The target was an Hpt domain-containing protein from Desulfobotulus, and the sequence used may represent only one domain of it. The binding site was a largely helical surface on which leucines and alanines lay between acidic side chains at one end and a glutamine and an arginine at the other. The binder was a nanobody (VHH) of 119 residues. All structures and binding effects described here came from computation rather than measurement.

Target sequence: MTDFKQLAGDLGLETADFLELTALFIQTTMRDIEGLEKALEDQNAEAVKDIAHTIKGAAGNLGFKAIYILATVGEKNASEGKLRVLASLPAALKKEVTTLQKAL

Starting nanobody: QVQLVESGGGLVQAGGSLRLSCAASGYTSDIFSMGWYRQAPGKERELVAGIVDDSGITYYADSVKGRFTISRDNAKNTVYLQMNSLKPEDTAVYYCAARLGPILGDKYWGQGTQVTVSS

Backbone model:
Amino acid sequence: MTDFKQLAGDLGLETADFLELTALFIQTTMRDIEGLEKALEDQNAEAVKDIAHTIKGAAGNLGFKAIYILATVGEKNASEGKLRVLASLPAALKKEVTTLQKAL
Amino acid sequence: QVQLVESGGGLVQAGGSLRLSCAASGYTSDIFSMGWYRQAPGKERELVAGIVDDSGITYYADSVKGRFTISRDNAKNTVYLQMNSLKPEDTAVYYCAARLGPILGDKYWGQGTQVTVSS
């Protein structure tokens, strides 16, 4: 279970502000996941890497560890041109982001 | 430069329902999020619910989850708070808030509307 109060406290933020930032994160990350799907379909390793990097940074800043780990795997494999192993990455990310949204 | 006008407050018995409205005017194209806060006498203002403008993603204080629903009109200039299963502890002045800019920018506040829940 996501403890928004604890995460907000870790960042020195009021819980209300952290909830708004989390809604922002979900909004932008769902769009990034759509971009990730397109980049994988196009076999565009550079775009996959860049999008994964963006998701990794945002998740890391807010303390969303599961999303951070998935994005890190995405960035690393894309940087090595290994896109085939990332076929399930968008679905895995979407599952984690959806879990976060339900907790809001 | 955004102005917010709340309406719909009043007196209601416990278990009842009210629907609050907040109309935004002015530079509304820059509104990133809107929400409801409340302040009971002698207490700090606290979040009730919020909605992010572009996606419509909502968030709630734990104390109101399952009872209150935030929504907005298609033009995204009016937000609503449907309050069901009201309790005396929901008694407060309810304020509409709007945030311009996406990251912890300044909030603009309405004047508030009183909600009183009697037992």

Residues were numbered sequentially along each chain, not by an antibody convention. In the starting model, the nanobody's CDR2 lay over target residues Leu19, Glu20, Ala23, Ile26 and Gln27, with a salt bridge from its Asp54 to the target's Arg31. CDR1 and CDR3 met the target's Asp17, Glu20 and Leu24, while the framework reached Ala16 and the backbone of Ala103. Every substitution was made in the nanobody, and each design was built from and compared with the best so far, termed the reference.

The first design, R99K, altered a CDR3 arginine that formed salt bridges with the target's Asp17 and Glu20 and rested against the latter. With R99K in place, predicted binding fell. Lysine kept its hold on Glu20 but not on Asp17, which also lost contact with the nanobody's Leu104. Arginine's broad guanidinium group could probably span the two carboxylates where a single amino group could not.

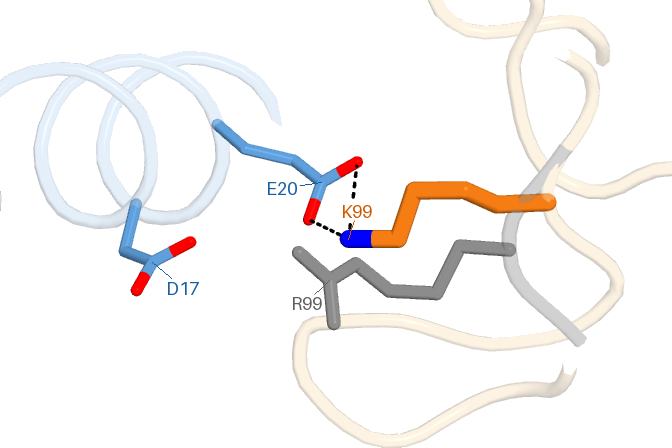
R99K beside target Asp17 and Glu20, with the old side chain in gray, the new one in orange and target residues in blue. Dashes in these pictures mark polar contacts in a single prediction; the text counts only contacts that most of the models share.

T58L replaced a CDR2 threonine that only grazed the target's Leu104. In the T58L variant, predicted recognition of the target was much poorer, and no reliable complex emerged. So marginal a contact did not explain the loss, although a bulkier residue may have disturbed the neighbouring interface residues Ile57 and Tyr59.

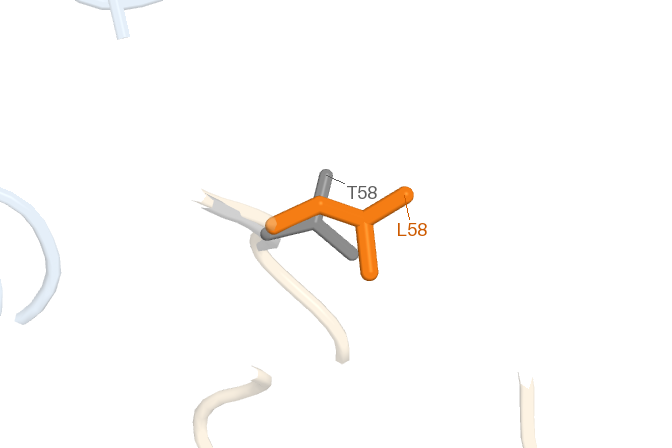
T58L, with no target residue near enough to be drawn.

R99A removed most of the side chain that bridged the target's Asp17 and Glu20. With R99A applied, binding was predicted to be sharply reduced, and the nanobody could not be placed with confidence. Together with the milder loss for lysine, this suggested that positive charge mattered at this acidic patch and that arginine presented it best.

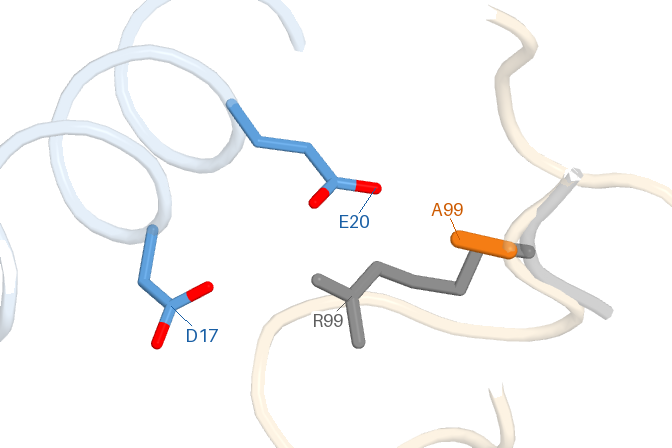
R99A with target Asp17 and Glu20.

Y59N changed a CDR2 tyrosine that lay against the target's Leu19, Glu20, Ala23 and Leu104. When it came to Y59N, modelled binding became far worse, leaving no dependable binding mode. A short, polar amide presumably could not cover the mostly nonpolar surface beneath the ring.

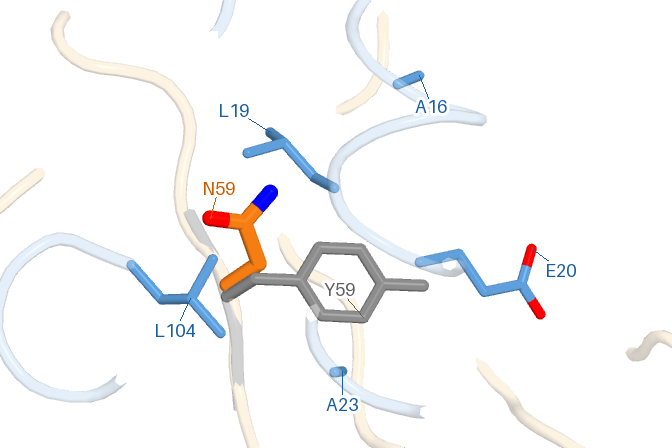
Y59N laid onto the earlier design's pose, with target Ala16, Leu19, Glu20, Ala23 and Leu104.

D53I exchanged a CDR2 aspartate that had no persistent contact with the target. For the nanobody carrying D53I, the predicted association was favored over that of the reference. Isoleucine made no persistent contact either, so any benefit was presumably indirect, perhaps through loop shape or the removal of negative charge near an acidic site. This design became the reference.

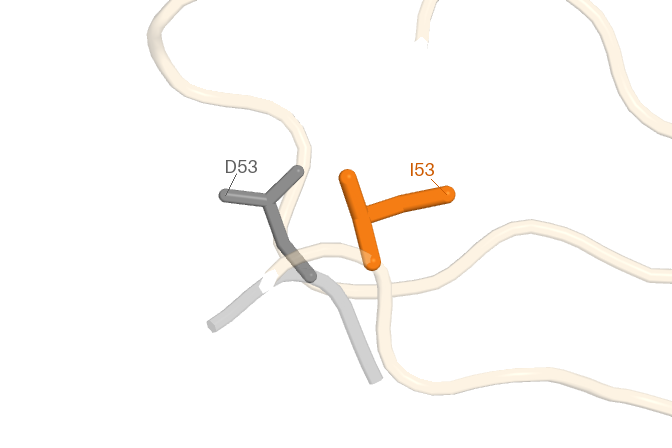
D53I, with no target residue within drawing range.

G101R placed a long, basic side chain at a CDR3 position where glycine had not steadily touched the target. The substitution was predicted to be affinity-enhancing. The contacts did not account for this, since arginine found no stable partner and the nanobody's Leu104 lost touch with the target's Asp17. Long-range attraction to the acidic patch, or a less flexible loop, may have contributed. G101R was carried forward with D53I.

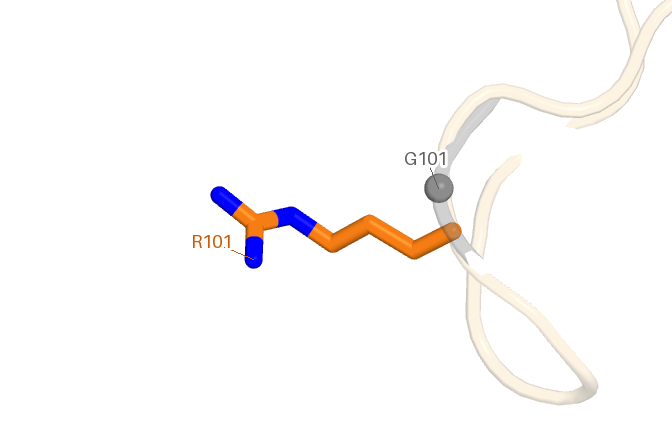
G101R, with no target residue close enough to appear.

S33N+S55G+Y59E changed three positions at once. Ser33 in CDR1 had hydrogen-bonded to the target's Glu20, Ser55 in CDR2 had leaned on and hydrogen-bonded to Gln27, and Tyr59 had covered the patch around Leu19. With these substitutions in place, predicted binding fell steeply and no credible arrangement was found. Their effects could not be separated, although a carboxylate beside the target's Glu20 and leucines was a plausible liability.

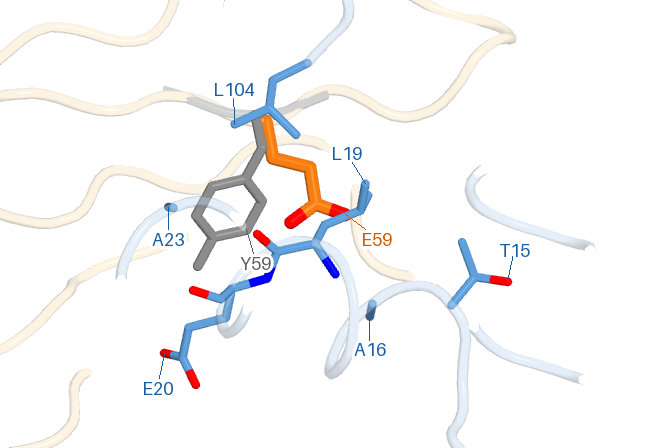
Y59E laid onto the earlier design's pose, with target Thr15, Ala16, Leu19, Glu20, Ala23 and Leu104.

I103F enlarged a CDR3 residue that, in the current reference, touched the target's Leu21. In the I103F variant, computed recognition was poorer. Phenylalanine reached both Leu21 and Leu24, so wider contact did not bring a better result. The rigid ring may have fitted these leucines less comfortably than an aliphatic side chain.

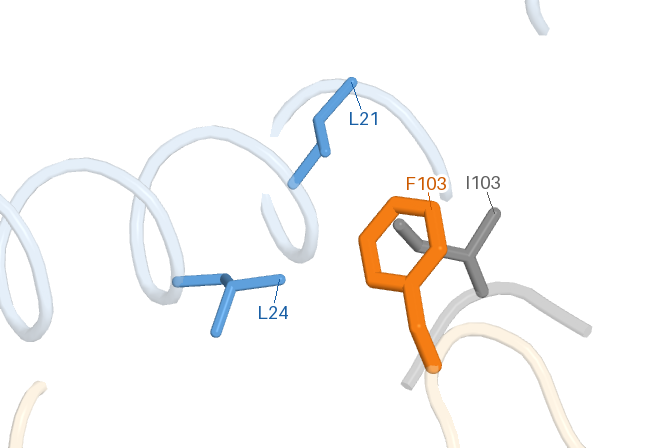
I103F with target Leu21 and Leu24, the old binder laid onto the new pose.

Y59P put proline in place of the ring that covered the target's Leu19, Glu20, Ala23 and Leu104. With Y59P applied, expected binding was greatly reduced, and the modelled placement was unreliable. Proline lacked tyrosine's reach and, having no backbone amide hydrogen, may also have distorted the local strand.

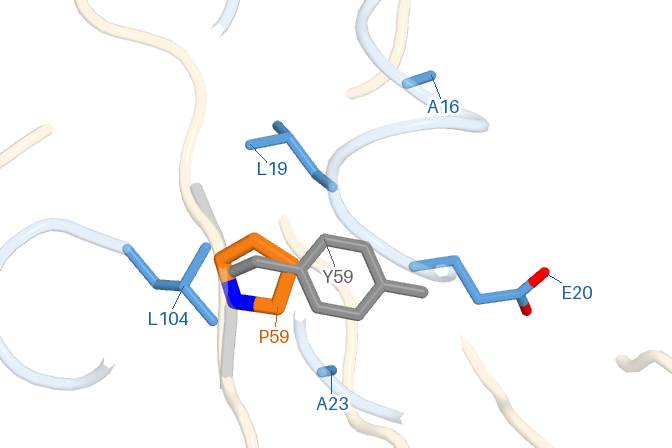
Y59P laid onto the earlier design's pose, with target Ala16, Leu19, Glu20, Ala23 and Leu104.

P102F replaced a CDR3 proline that rested against the target's Leu24. In this case, predicted binding became worse. Phenylalanine made no lasting contact with the target, and the return of the contact between the nanobody's Leu104 and the target's Asp17 did not compensate. Proline had probably helped to hold the loop in a shape suited to this surface.

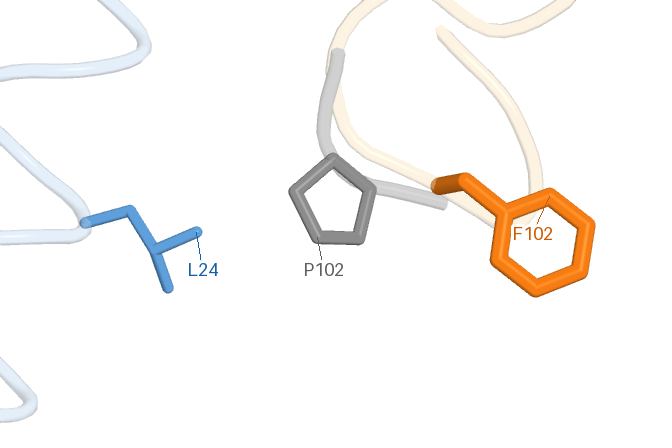
P102F with target Leu24.

S55T added a methyl group to the CDR2 serine that touched and hydrogen-bonded to the target's Gln27. For the nanobody carrying S55T, the modelled association was strongly disfavored relative to the reference. Threonine still touched Gln27, but the hydrogen bond was gone. In this loop, the added branch may have kept the hydroxyl from pointing at its partner.

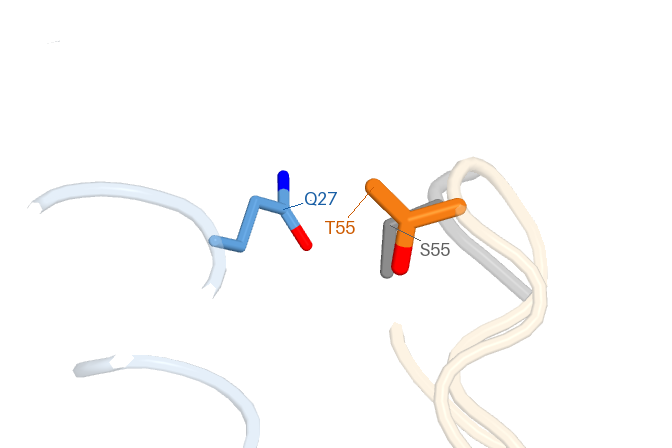
S55T with target Gln27.

Y59R introduced a long, positively charged side chain where tyrosine had lain over the target's Leu19, Glu20, Ala23 and Leu104. It was predicted to be strongly affinity-reducing, and yielded no trustworthy complex. Any attraction to Glu20 apparently failed to make up for the lost aromatic surface.

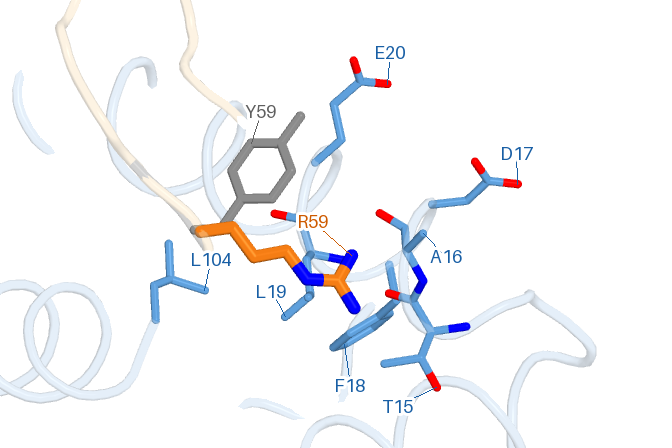
Y59R laid onto the earlier design's pose, with the target stretch from Thr15 to Glu20 and target Leu104.

Y59K set a slimmer basic side chain over the same patch in place of the tyrosine. With Y59K in place, computed binding fell sharply, and the nanobody's position was again uncertain. As with arginine, a flexible, charged chain seemed a poor match for the target's leucines and alanine.

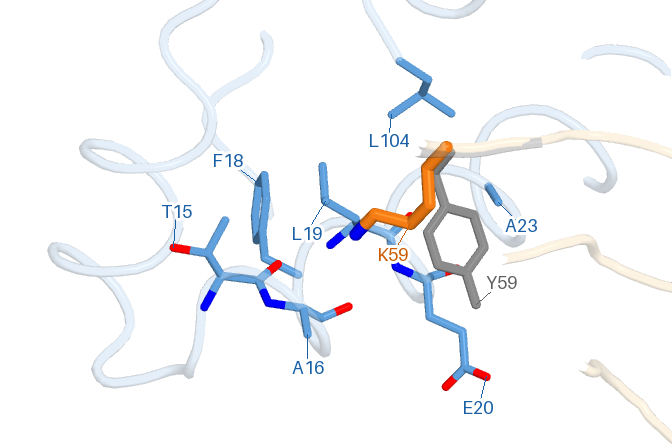
Y59K laid onto the earlier design's pose, with target residues including Leu19, Glu20, Ala23 and Leu104.

S55K lengthened the side chain that had hydrogen-bonded to the target's Gln27 and made it basic. In the S55K variant, predicted recognition was far poorer. Lysine remained against Gln27, but the hydrogen bond was now made through the backbone. Loss of the small hydroxyl was a likely cause, possibly compounded by repulsion from the target's nearby Arg31.

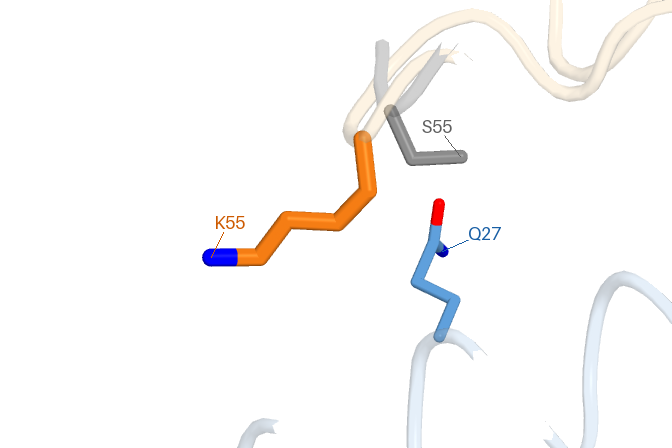
S55K with target Gln27.

V52L+D54E+T58A combined three CDR2 substitutions. Val52 had touched the target's Ala23, Asp54 no longer held its original salt bridge or any steady contact, and Thr58 had only brushed the target's Leu104. With this combination applied, predicted binding was enhanced. Leu52 extended across Ala23, Leu24 and Gln27, while Glu54 hydrogen-bonded to Gln27 and formed a salt bridge with Arg31. Ala58 remained peripheral, and the nanobody's Tyr59 gained a hydrogen bond to the target's Glu20. The extra carbon at positions 52 and 54 plausibly closed gaps to the helix, but no single substitution could be credited. All three entered the reference.

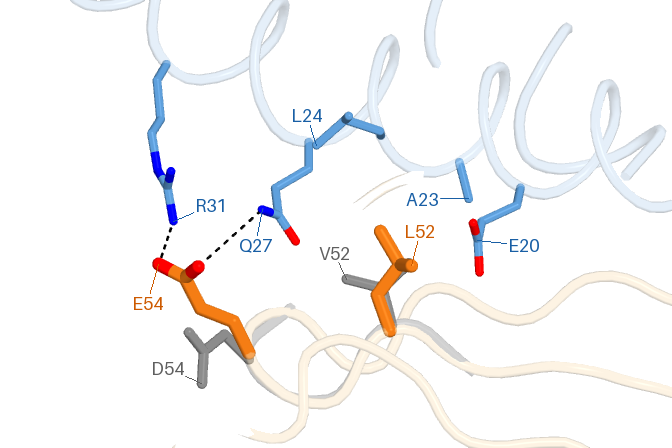
V52L+D54E with target Glu20, Ala23, Leu24, Gln27 and Arg31.

S55T was then made in this new reference, where serine still touched and hydrogen-bonded to the target's Gln27. This time, predicted binding stayed about where it was. Threonine preserved both interactions, although the nanobody's Leu52 lost contact with the target's Leu24. The remodelled CDR2 apparently accommodated the methyl group, indicating that the cost of a substitution could depend on its neighbours. In the absence of a gain, serine was retained.

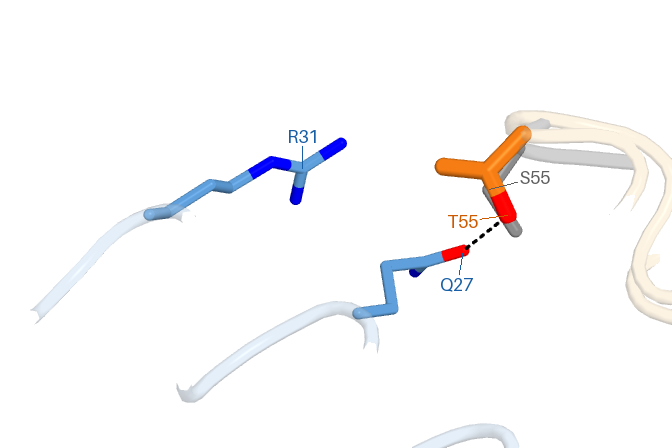
S55T with target Gln27 and Arg31.

I103L rearranged the branching of a CDR3 residue that touched the target's Leu21 and now also made a backbone hydrogen bond to Glu20. For the nanobody carrying I103L, the computed association was on par with the reference. Leucine met both Leu21 and Leu24 but lacked the hydrogen bond, and these changes may have offset one another. Isoleucine was kept.

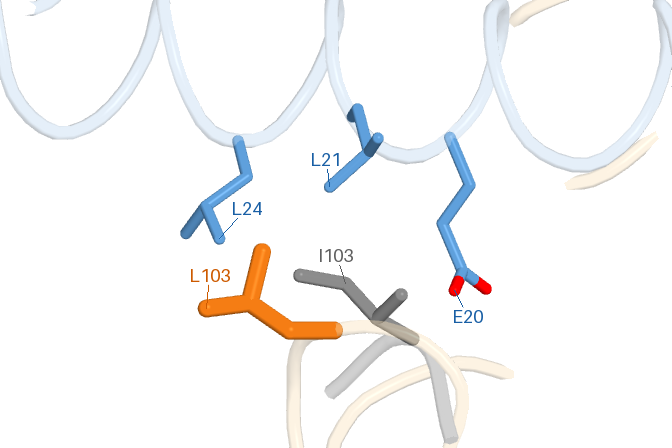
I103L with target Glu20, Leu21 and Leu24.

Y59L substituted an aliphatic side chain for the tyrosine, which by now hydrogen-bonded to the target's Glu20 as well as lying against it, Leu19, Ala23 and Leu104. The change was predicted to be strongly affinity-reducing. Leucine reached only Leu19, and Glu20 lost its contact with the nanobody's Phe32 and its backbone hydrogen bond with Ile103. New CDR3 contacts, from Ile103 to the target's Leu24 and from Leu104 to the target's Leu21, did not compensate. Hydrophobicity alone thus seemed insufficient without the breadth of the ring and perhaps its hydroxyl.

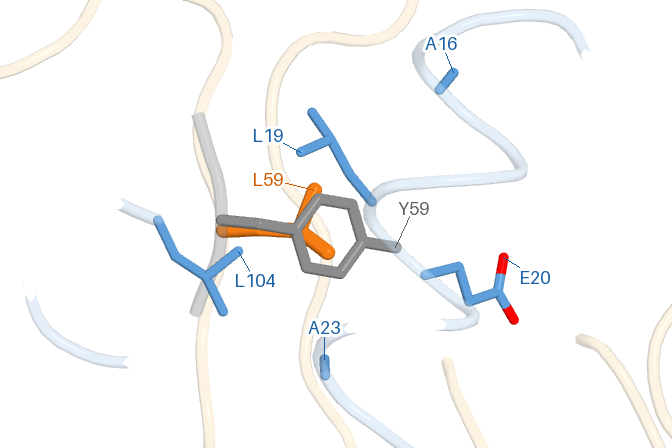
Y59L with target Ala16, Leu19, Glu20, Ala23 and Leu104.

S55Y placed a large aromatic residue where serine had touched and hydrogen-bonded to the target's Gln27. With S55Y in place, modelled binding fell. Tyrosine touched Gln27 without the hydrogen bond, the nanobody's Leu52 and Glu54 both lost Gln27, and the salt bridge to the target's Arg31 disappeared. The ring probably pushed this part of CDR2 away from the helix.

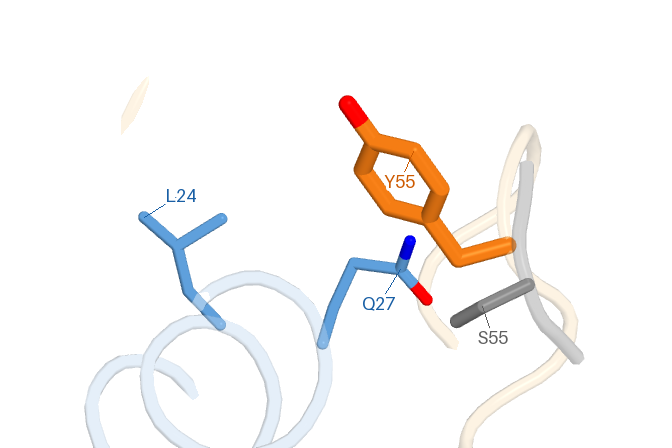
S55Y with target Leu24 and Gln27.

The best design overall was therefore V52L+D53I+D54E+T58A+G101R. It was predicted to bind far better than the starting nanobody, and its interface was modelled with confidence.

Final nanobody: QVQLVESGGGLVQAGGSLRLSCAASGYTSDIFSMGWYRQAPGKERELVAGILIESGIAYYADSVKGRFTISRDNAKNTVYLQMNSLKPEDTAVYYCAARLRPILGDKYWGQGTQVTVSS

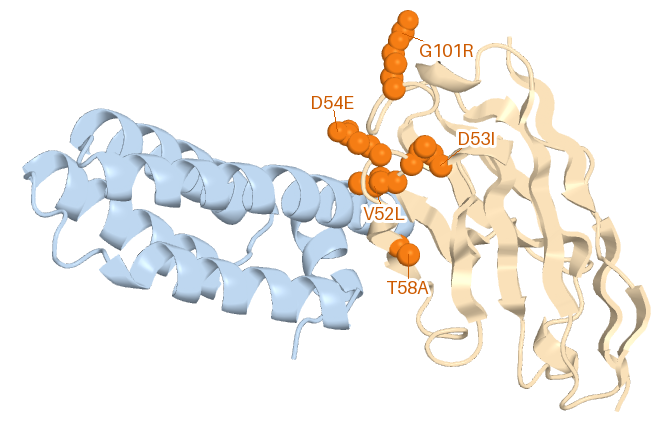
The whole final complex, with the target in pale blue, the nanobody in pale orange and the side chains that differ from the start as orange spheres.

Taken together, the predictions favored a binder that surrounded the target's Glu20 and covered the nonpolar helix face beside it. The nanobody's Tyr59 appeared central, laying its ring over the target's Leu19, Ala23 and Leu104 while hydrogen-bonding to Glu20. Arginine was preferred at position 99, where it bridged Asp17 and Glu20, and Ser33 and the backbone of Ile103 supplied further hydrogen bonds to Glu20. Along the helix, the nanobody's Phe32, Leu52 and Ile57 provided nonpolar cover for the target's Ala23, Leu24 and Ile26, and either isoleucine or leucine at position 103 suited Leu21. At the far end, the best model paired the target's Gln27 with a small hydroxyl side chain at position 55, most dependably serine, and reached Arg31 with glutamate at position 54. Ile53 and Arg101 were also favored, despite making no steady contact.

The predictions argued against every tested replacement of Tyr59 or Arg99, against long or bulky side chains at position 55, and against leucine at 58 or phenylalanine at 102 or 103. Additional nonpolar contact was not enough in itself, and the preferred side chains were generally those that fitted the helix while leaving the polar links to Asp17, Glu20 and Gln27 intact.